# Nanobody design against a Selenomonas Gp49-like protein

The target is a Gp49-like protein of the PF05973 family, from Selenomonas. Its site is a mostly helical surface that mixes acidic residues with tyrosines and leucines, bordered by a strand near the N-terminus. The binder is a nanobody (VHH) of 118 residues. All structures and binding effects here come from computation rather than measurement.

Target sequence: MNPVYEILMTEEVDDYIASLDEHAMTNKEAKQQLKRLYYQLELLEQLGTRAPKKICRYLRDDLWELRPGDDRIIFFVWQNGTIVLLHTFSKKSQKTPVQEIRTALRKKQQWEKDFSSR

Starting nanobody: QVQLQESGGGLVQAGGSLRLSCAASGYTLSIHPVGWYRQAPGKEREFVAAISPKGATNYADSVKGRFTISRDNAKNTVYLQMNSLKPEDTAVYYCAALSYITGEWSYWGQGTQVTVSS

Modelled complex:
């Protein structure tokens, strides 16, 4: 019996999901994106970074990216059993821009500072 | 281990109110739809209410206007406020969480008894 990962998120990622939820009431594409996102988040709950490569890809510096449709969510595994969703952006090219990675690293450092476990 | 746990059931006179709680441990409710079902003796389990991760609600016709489902994601808890209770609301009430992977209600609590007397 494998442990289930807990999913936590920054305010930015929470706001992104809330915006999709609001739009999904009247927009078919937003509804499909929301369903795709929750499917992928549940796979992260079950598998963590062992989720299929189509959904979850390693970047660098202990950062990973979740790939819901044309959007990306950068996350890291924080303390055994917890995944933290840090930063989201719309994919404009195949390669993740360095600035998005830098932003995610700053948010990771801030998360660790704010929620240090001792 | 993942577990849903209902509380708040009991005996109440017709016209009264109860608030049920569904709390999860080892599982993140905030990314899952949560629903309440009920089962009276000799009857099939029936849908009562459901709430999406971001707060959209759906109710069975028999409880609309009397019951309110809500969620507090910070406490990892979903509530069912039951007002204007009737003897026909007597049942064991179950909370459940939806899996986007299976498309089905995959986690269930053990249930809490609600008894409405005349």
């Amino acid at each position: 019996m494998n442990p289930v990962y807990e999913i936590l998120m920054t305010e930015e990622v929470d706001d992104y999901i809330a915006s999709l939820d609001e739009h999904a009431m009247t927009n078919k594409e937003a509804k499909q994106q929301l369903k795709r996102l929750y499917y992928q988040l549940e796979l992260l709950e079950q598998l963590g970074t062992r989720a299929p490569k189509k959904i979850c890809r390693y970047l660098r510096d202990d950062l990973w990216e979740l790939r819901p449709g044309d959007d990306r969510i950068i996350f890291f595994v924080w303390q055994n059993g917890t995944i933290v969703l840090l930063h989201t952006f719309s994919k404009k090219s195949q390669k993740t821009p360095v600035q998005e990675i830098r932003t995610a690293l700053r948010k990771k450092q801030q998360w660790e500072k704010d929620f240090s476990s001792r | 281990q993942v577990q849903l746990q209902e509380s708040g059931g009991g005996l109440v006179q017709a016209g009264g109110s109860l608030r049920l709680s569904c709390a999860a441990s080892g599982y993140t409710l905030s990314i899952h739809p949560v629903g309440w079902y009920r089962q009276a003796p000799g009857k099939e389990r029936e849908f009562v209410a459901a709430i999406s991760p971001k707060g959209a609600t759906n109710y069975a016709d028999s409880v609309k206007g009397r019951f309110t489902i809500s969620r507090d994601n910070a406490k990892n808890t979903v509530y069912l406020q039951m007002n204007s209770l009737k003897p026909e609301d007597t049942a064991v009430y179950y909370c459940a969480a939806l899996s986007y992977i299976t498309g089905e209600w995959s986690y269930w609590g053990q249930g809490t008894q609600v008894t409405v007397s005349s």

Numbering runs sequentially along each chain, not by an antibody scheme. Each round makes one change to the parent, the best design so far.

## Round 1: L98->T

If you make L98->T in the starting binder, predicted binding to the target drops sharply. This CDR3 leucine only grazes target E42, yet with threonine the nanobody has no reliable placement on the target. So slight a contact does not explain the loss; the leucine may instead support the shape of its own loop.

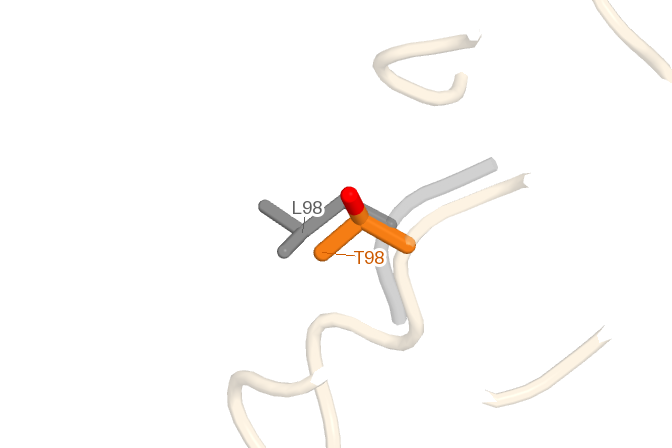
L98->T, with no target residue near enough to draw; close-ups show the old side chain in gray, the new one in orange and target residues in blue. Dashes in these pictures mark polar contacts in a single prediction; some don't hold up in repeat predictions, and the text doesn't count them.

## Round 2: I101->W

Carrying I101->W, the modelled complex appears far less stable than the parent. In CDR3, I101 rests against target Y39, E42 and L43, and its backbone hydrogen-bonds to E42. The tryptophan variant yields no dependable bound structure. A plausible reading is that the double ring is too bulky for this spot on the helix.

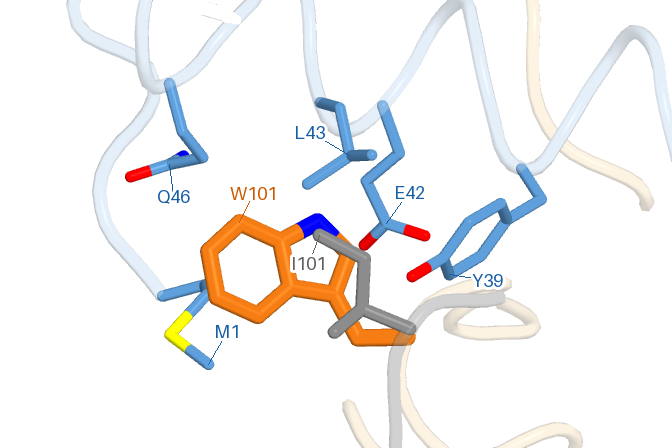
I101->W beside target Y39, E42, L43 and Q46.

## Round 3: I31->V

According to the prediction, I31->V makes the binder worse at holding the target. This CDR1 isoleucine lies against target Y38, L41 and E45. Valine is one carbon smaller and may fill that space less well, though the variant's position is too uncertain to show which contacts suffer.

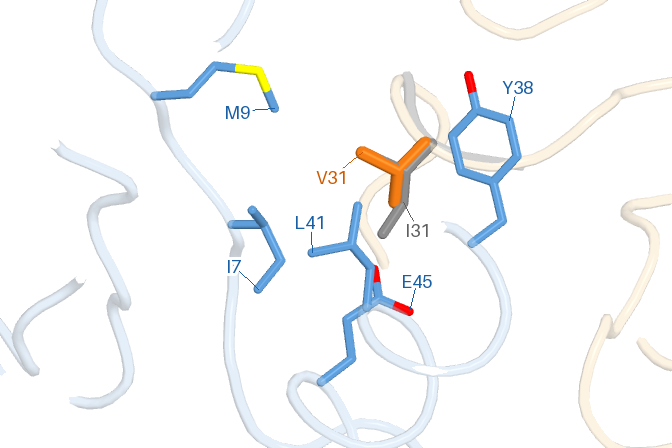
I31->V among target I7, M9, Y38, L41 and E45.

## Round 4: P53->L

If you make P53->L, computed binding goes down. P53 in CDR2 sits against target Y38, and with leucine no clear binding arrangement emerges. Proline pairs well with aromatic rings and also stiffens the backbone, and leucine may give up either benefit. The starting design remains the parent.

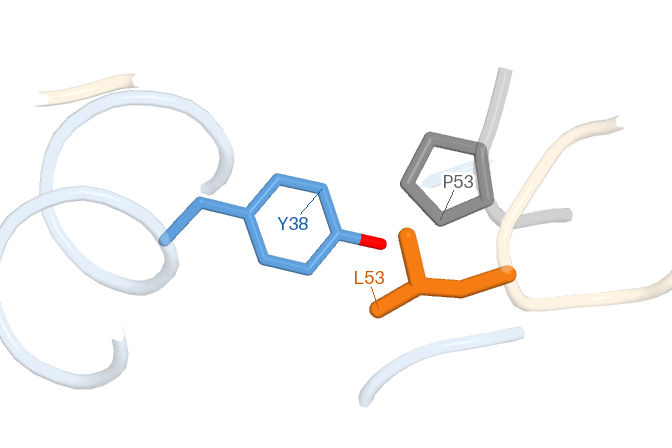
P53->L next to target Y38.

## Round 5: A56->R

With A56->R, the modelled complex appears more stable than the parent. The CDR2 alanine makes no consistent contact with the target, whereas arginine forms a salt bridge with target D21 and lies against M25. The gain probably comes from a side chain long enough to bring a positive charge to this acidic stretch of helix. The change is carried forward.

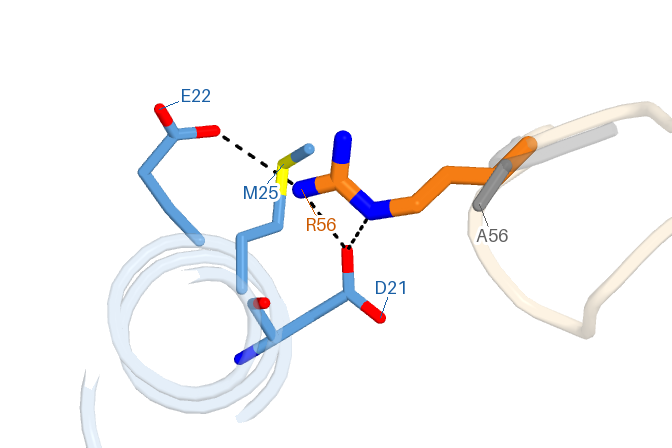
A56->R with target D21, E22 and M25.

## Round 6: I31->W

The prediction is that I31->W makes the binder much worse at holding the target. In this parent, I31 touches target Y38 and L41. Tryptophan keeps L41 but trades Y38 for M9, and nearby binder T28 loses its hydrogen bond to the backbone of target I7. This suggests that the large ring fits only by displacing CDR1.

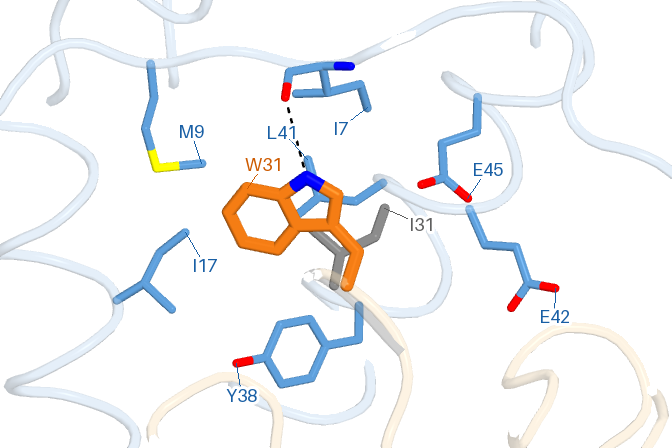
I31->W among target I7, M9, Y38, L41 and E45.

## Round 7: Y27->R

If you make Y27->R, predicted binding stays about where it is. The CDR1 tyrosine touches target P3, while arginine reaches both P3 and V4. Binder I31 also gains a contact with target E45, but binder T28 loses two hydrogen bonds, one to the backbone of target I7 and one from its own backbone to target E45. The gains and losses may offset each other. The parent keeps Y27.

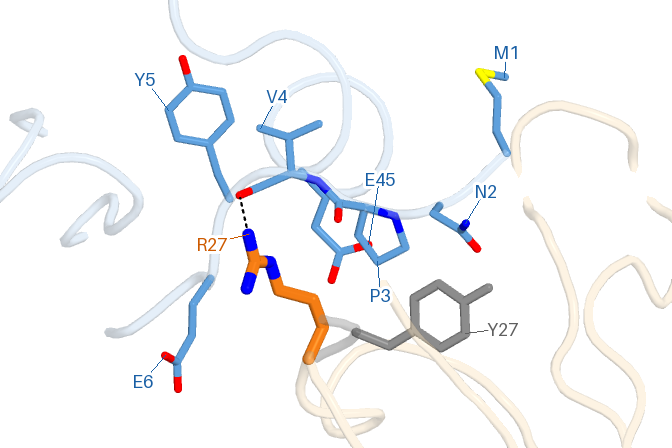
Y27->R near target P3, V4, Y5, E6 and E45.

## Round 8: I31->M

Carrying I31->M, the computed complex appears about as stable as the parent. Of isoleucine's contacts with target Y38 and L41, methionine retains only L41. Binder T28 loses the same two hydrogen bonds as in round 7, and binder Y107 loses one to target Q46.

These losses do not explain the even outcome. Perhaps flexible methionine fills about the same space as isoleucine, where valine is too small and tryptophan too large. I31 stays.

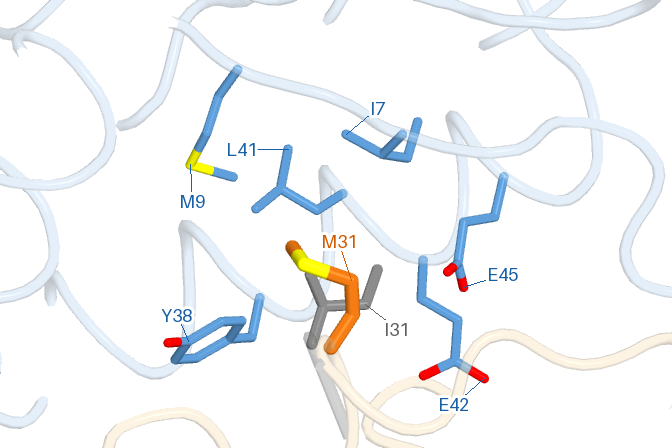
I31->M among target I7, M9, Y38, L41 and E45.

## Round 9: R56->G

According to the prediction, R56->G weakens the binder's hold on the target. Glycine has no side chain to replace arginine's salt bridge with target D21 or its contact with M25, and it makes no lasting contact of its own. The result mirrors round 5 and supports the idea that the arginine side chain itself contributes. R56 is retained.

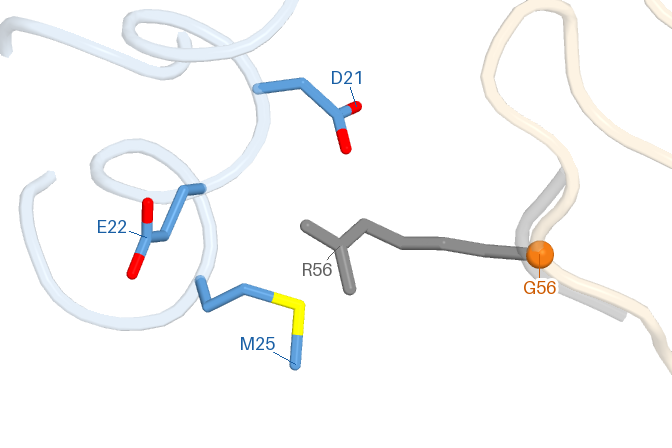
R56->G with target D21, E22 and M25.

## Round 10: T28->Y

If you make T28->Y, predicted binding goes up. The CDR1 threonine hydrogen-bonds to the backbone of target I7 and, through both its side chain and its backbone, to target E45. Tyrosine gives up those bonds and lies along target V4, Y5 and E6. Binder I31 and H32 both gain packing against target E45, while binder Y107 loses its hydrogen bond to target Q46.

A broad ring covering the strand, together with closer packing in the rest of CDR1, seems to outweigh the lost polar contacts. The new parent carries Y28 and R56.

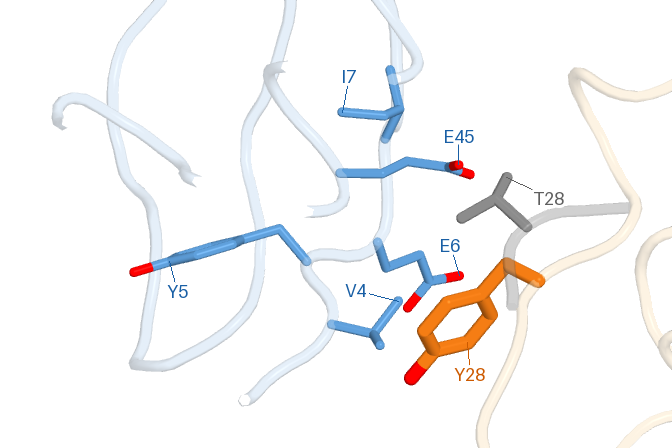
T28->Y alongside target V4, Y5, E6, I7 and E45.

## Round 11: P53->T

With P53->T, the modelled complex looks much less stable than the parent. Proline contacts target Y38, whereas the threonine variant cannot be placed on the target with any certainty. Both a hydrophobic and a small polar replacement have now fared worse, which suggests that proline's ring, or the shape it gives CDR2, is what matters.

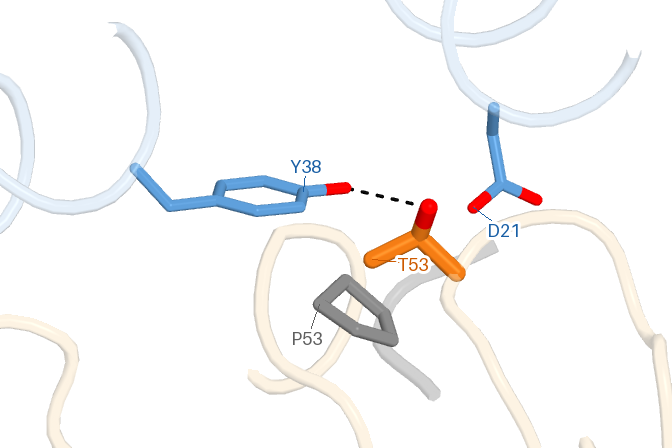
P53->T near target D21 and Y38.

## Round 12: Y100->W

By the prediction, Y100->W makes the binder better at holding the target. The CDR3 tyrosine lies against target Y38 and Y39, with its backbone hydrogen-bonded to target E42. Tryptophan keeps that bond and the Y38 contact but no longer meets Y39. The contacts alone do not account for the gain, although the larger ring may cover Y38 more fully. W100 joins Y28 and R56 in the parent.

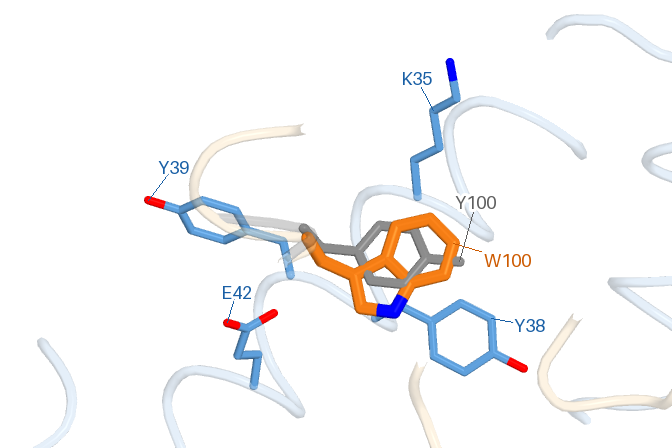
Y100->W with target K35, Y38, Y39 and E42.

## Round 13: Y28->W

If you make Y28->W, computed binding is essentially unchanged. Tyrosine spans target V4, Y5 and E6, while tryptophan rests on E6 alone. The shorter reach along the strand has no evident cost, so a flat aromatic face may matter more here than the exact residues touched. The parent keeps Y28.

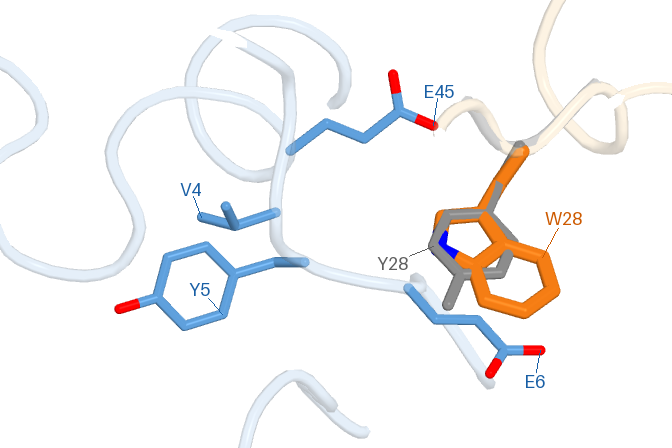
Y28->W alongside target V4, Y5, E6 and E45.

## Round 14: Y28->I

Carrying Y28->I, the predicted complex appears less stable than the parent. Isoleucine loses target V4 and Y5 and keeps E6. Tryptophan has the same single partner without the penalty, so the difference probably lies in shape: a compact, branched side chain offers the strand less flat surface than a ring does.

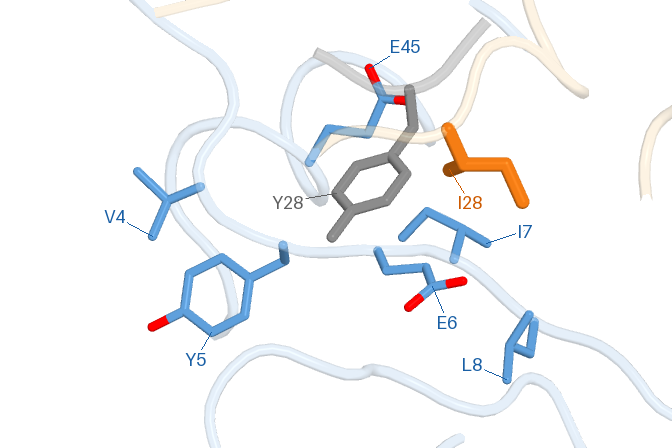
Y28->I alongside target V4, Y5, E6, I7 and E45.

## Round 15: K54->N

According to the prediction, K54->N leaves the binder far worse at holding the target. This CDR2 lysine runs past target I17, A18 and D21 and ends in a salt bridge with D14. Asparagine still touches D21 and adds a hydrogen bond to target Y38, but it loses the rest. The new bond appears to be a poor substitute for lysine's length and charge.

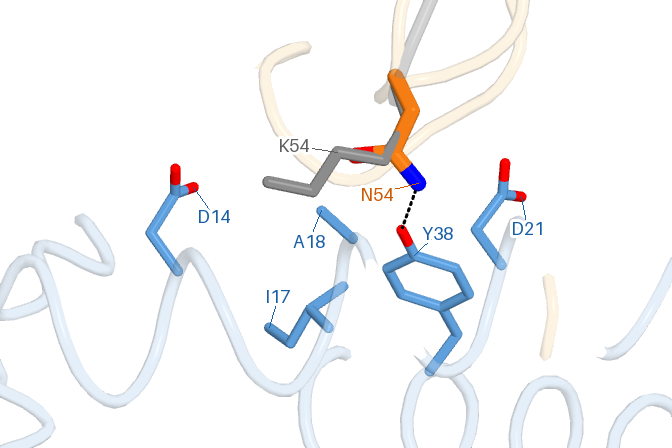
K54->N with target D14, I17, A18, D21 and Y38.

## Round 16: K54->G

If you make K54->G, predicted binding falls steeply. The salt bridge with target D14 and the packing along I17, A18 and D21 all disappear, leaving only a glancing contact with target Y38. As with asparagine, the likely cause is the loss of a long, positive side chain against an acidic helix.

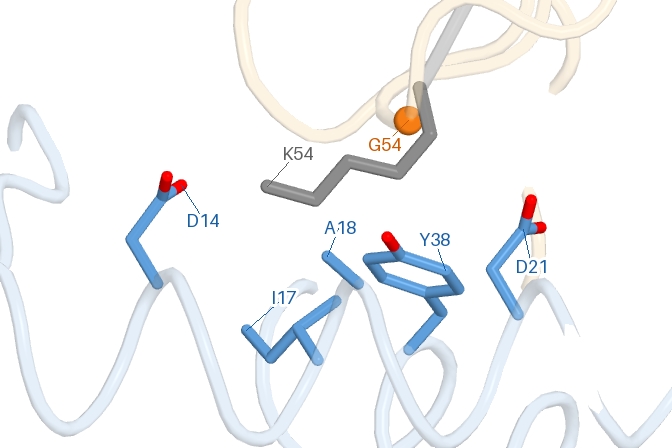
K54->G with target D14, I17, A18, D21 and Y38.

## Round 17: Y28->L

With Y28->L, the modelled complex appears less stable than the parent. Leucine leaves target V4 and Y5, contacts E6, I7 and E45, and forms a backbone hydrogen bond to E45. These new partners evidently do not make up for the tyrosine. Threonine, isoleucine and leucine all trail it while tryptophan matches it, which points to a preference for an aromatic ring.

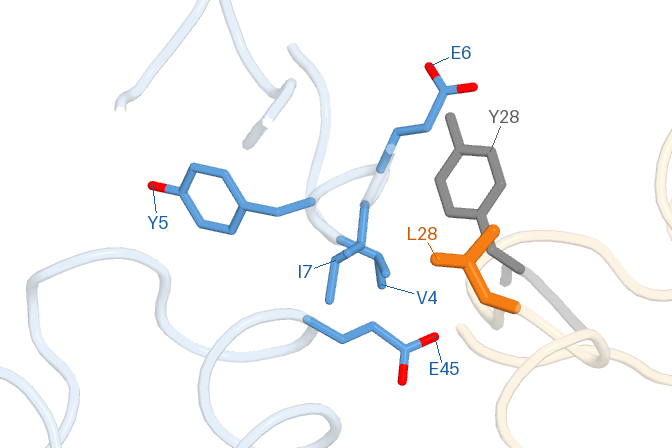
Y28->L alongside target V4, Y5, E6, I7 and E45.

## Round 18: I101->L

In the prediction, I101->L makes the binder no better or worse at holding the target. Leucine reproduces isoleucine's contacts with target Y39, E42 and L43, including the backbone hydrogen bond to E42. Set beside the tryptophan of round 2, this suggests that size matters more here than where the side chain branches. I101 stays.

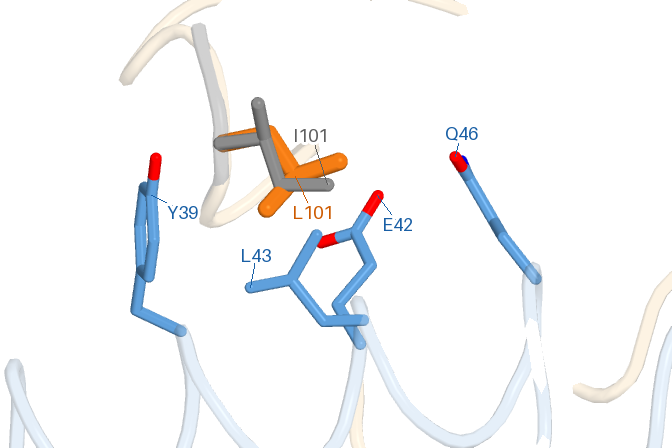
I101->L beside target Y39, E42, L43 and Q46.

## Round 19: K54->R

If you make K54->R, expected binding holds roughly steady. Arginine preserves the salt bridge with target D14 and the packing along I17, A18 and D21. Unlike asparagine and glycine, it shares lysine's reach and positive charge, which is probably why it is tolerated. The parent keeps K54.

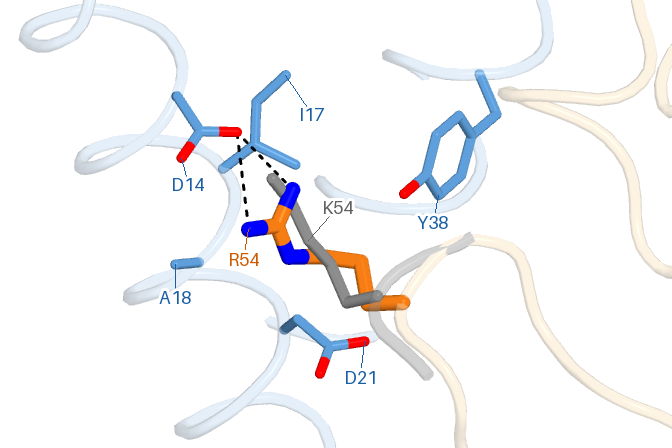
K54->R with target D14, I17, A18, D21 and Y38.

## The final design

The best design is the one from round 12, carrying T28->Y, A56->R and Y100->W. It is predicted to bind far better than the starting nanobody, and its interface is modelled with confidence.

Final sequence: QVQLQESGGGLVQAGGSLRLSCAASGYYLSIHPVGWYRQAPGKEREFVAAISPKGRTNYADSVKGRFTISRDNAKNTVYLQMNSLKPEDTAVYYCAALSWITGEWSYWGQGTQVTVSS

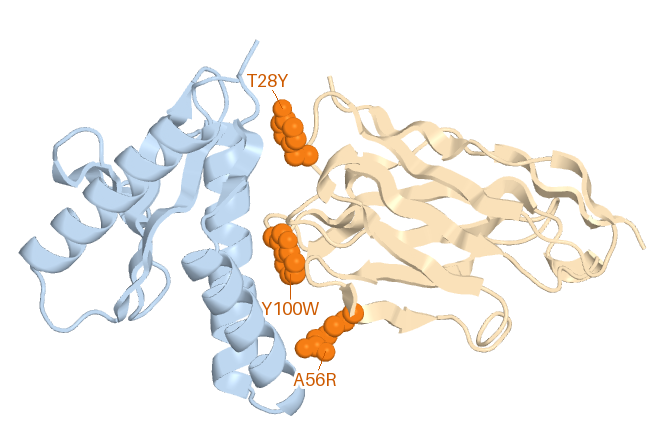
The whole final complex, with the target in pale blue, the binder in pale orange and the side chains from T28->Y, A56->R and Y100->W as orange spheres.

## What this target wants from a binder

Against the target's acidic helix, the predictions favor long, positive side chains in CDR2: lysine or arginine at binder position 54 for target D14, and arginine at 56 for target D21 and M25. Along the target strand, near V4 to E6, they favor an aromatic ring at binder position 28, either tyrosine or tryptophan.

The target helix from Y38 to E45 meets all three CDRs and appears to reward close fit. On the binder, the predictions favor isoleucine or methionine at 31, proline at 53, tryptophan over tyrosine at 100, and isoleucine or leucine at 101. Target E42 takes hydrogen bonds from binder S99 and the backbones of W100 and I101, and target E45 takes one from binder H32. No round tests H32 or S99.

The predictions argue against short, uncharged residues at binder positions 54 and 56, threonine or branched aliphatic residues at 28, valine at 31, tryptophan at 31 or 101, and leucine or threonine at 53. They also favor keeping binder L98, where threonine is very costly even though the leucine hardly meets the target.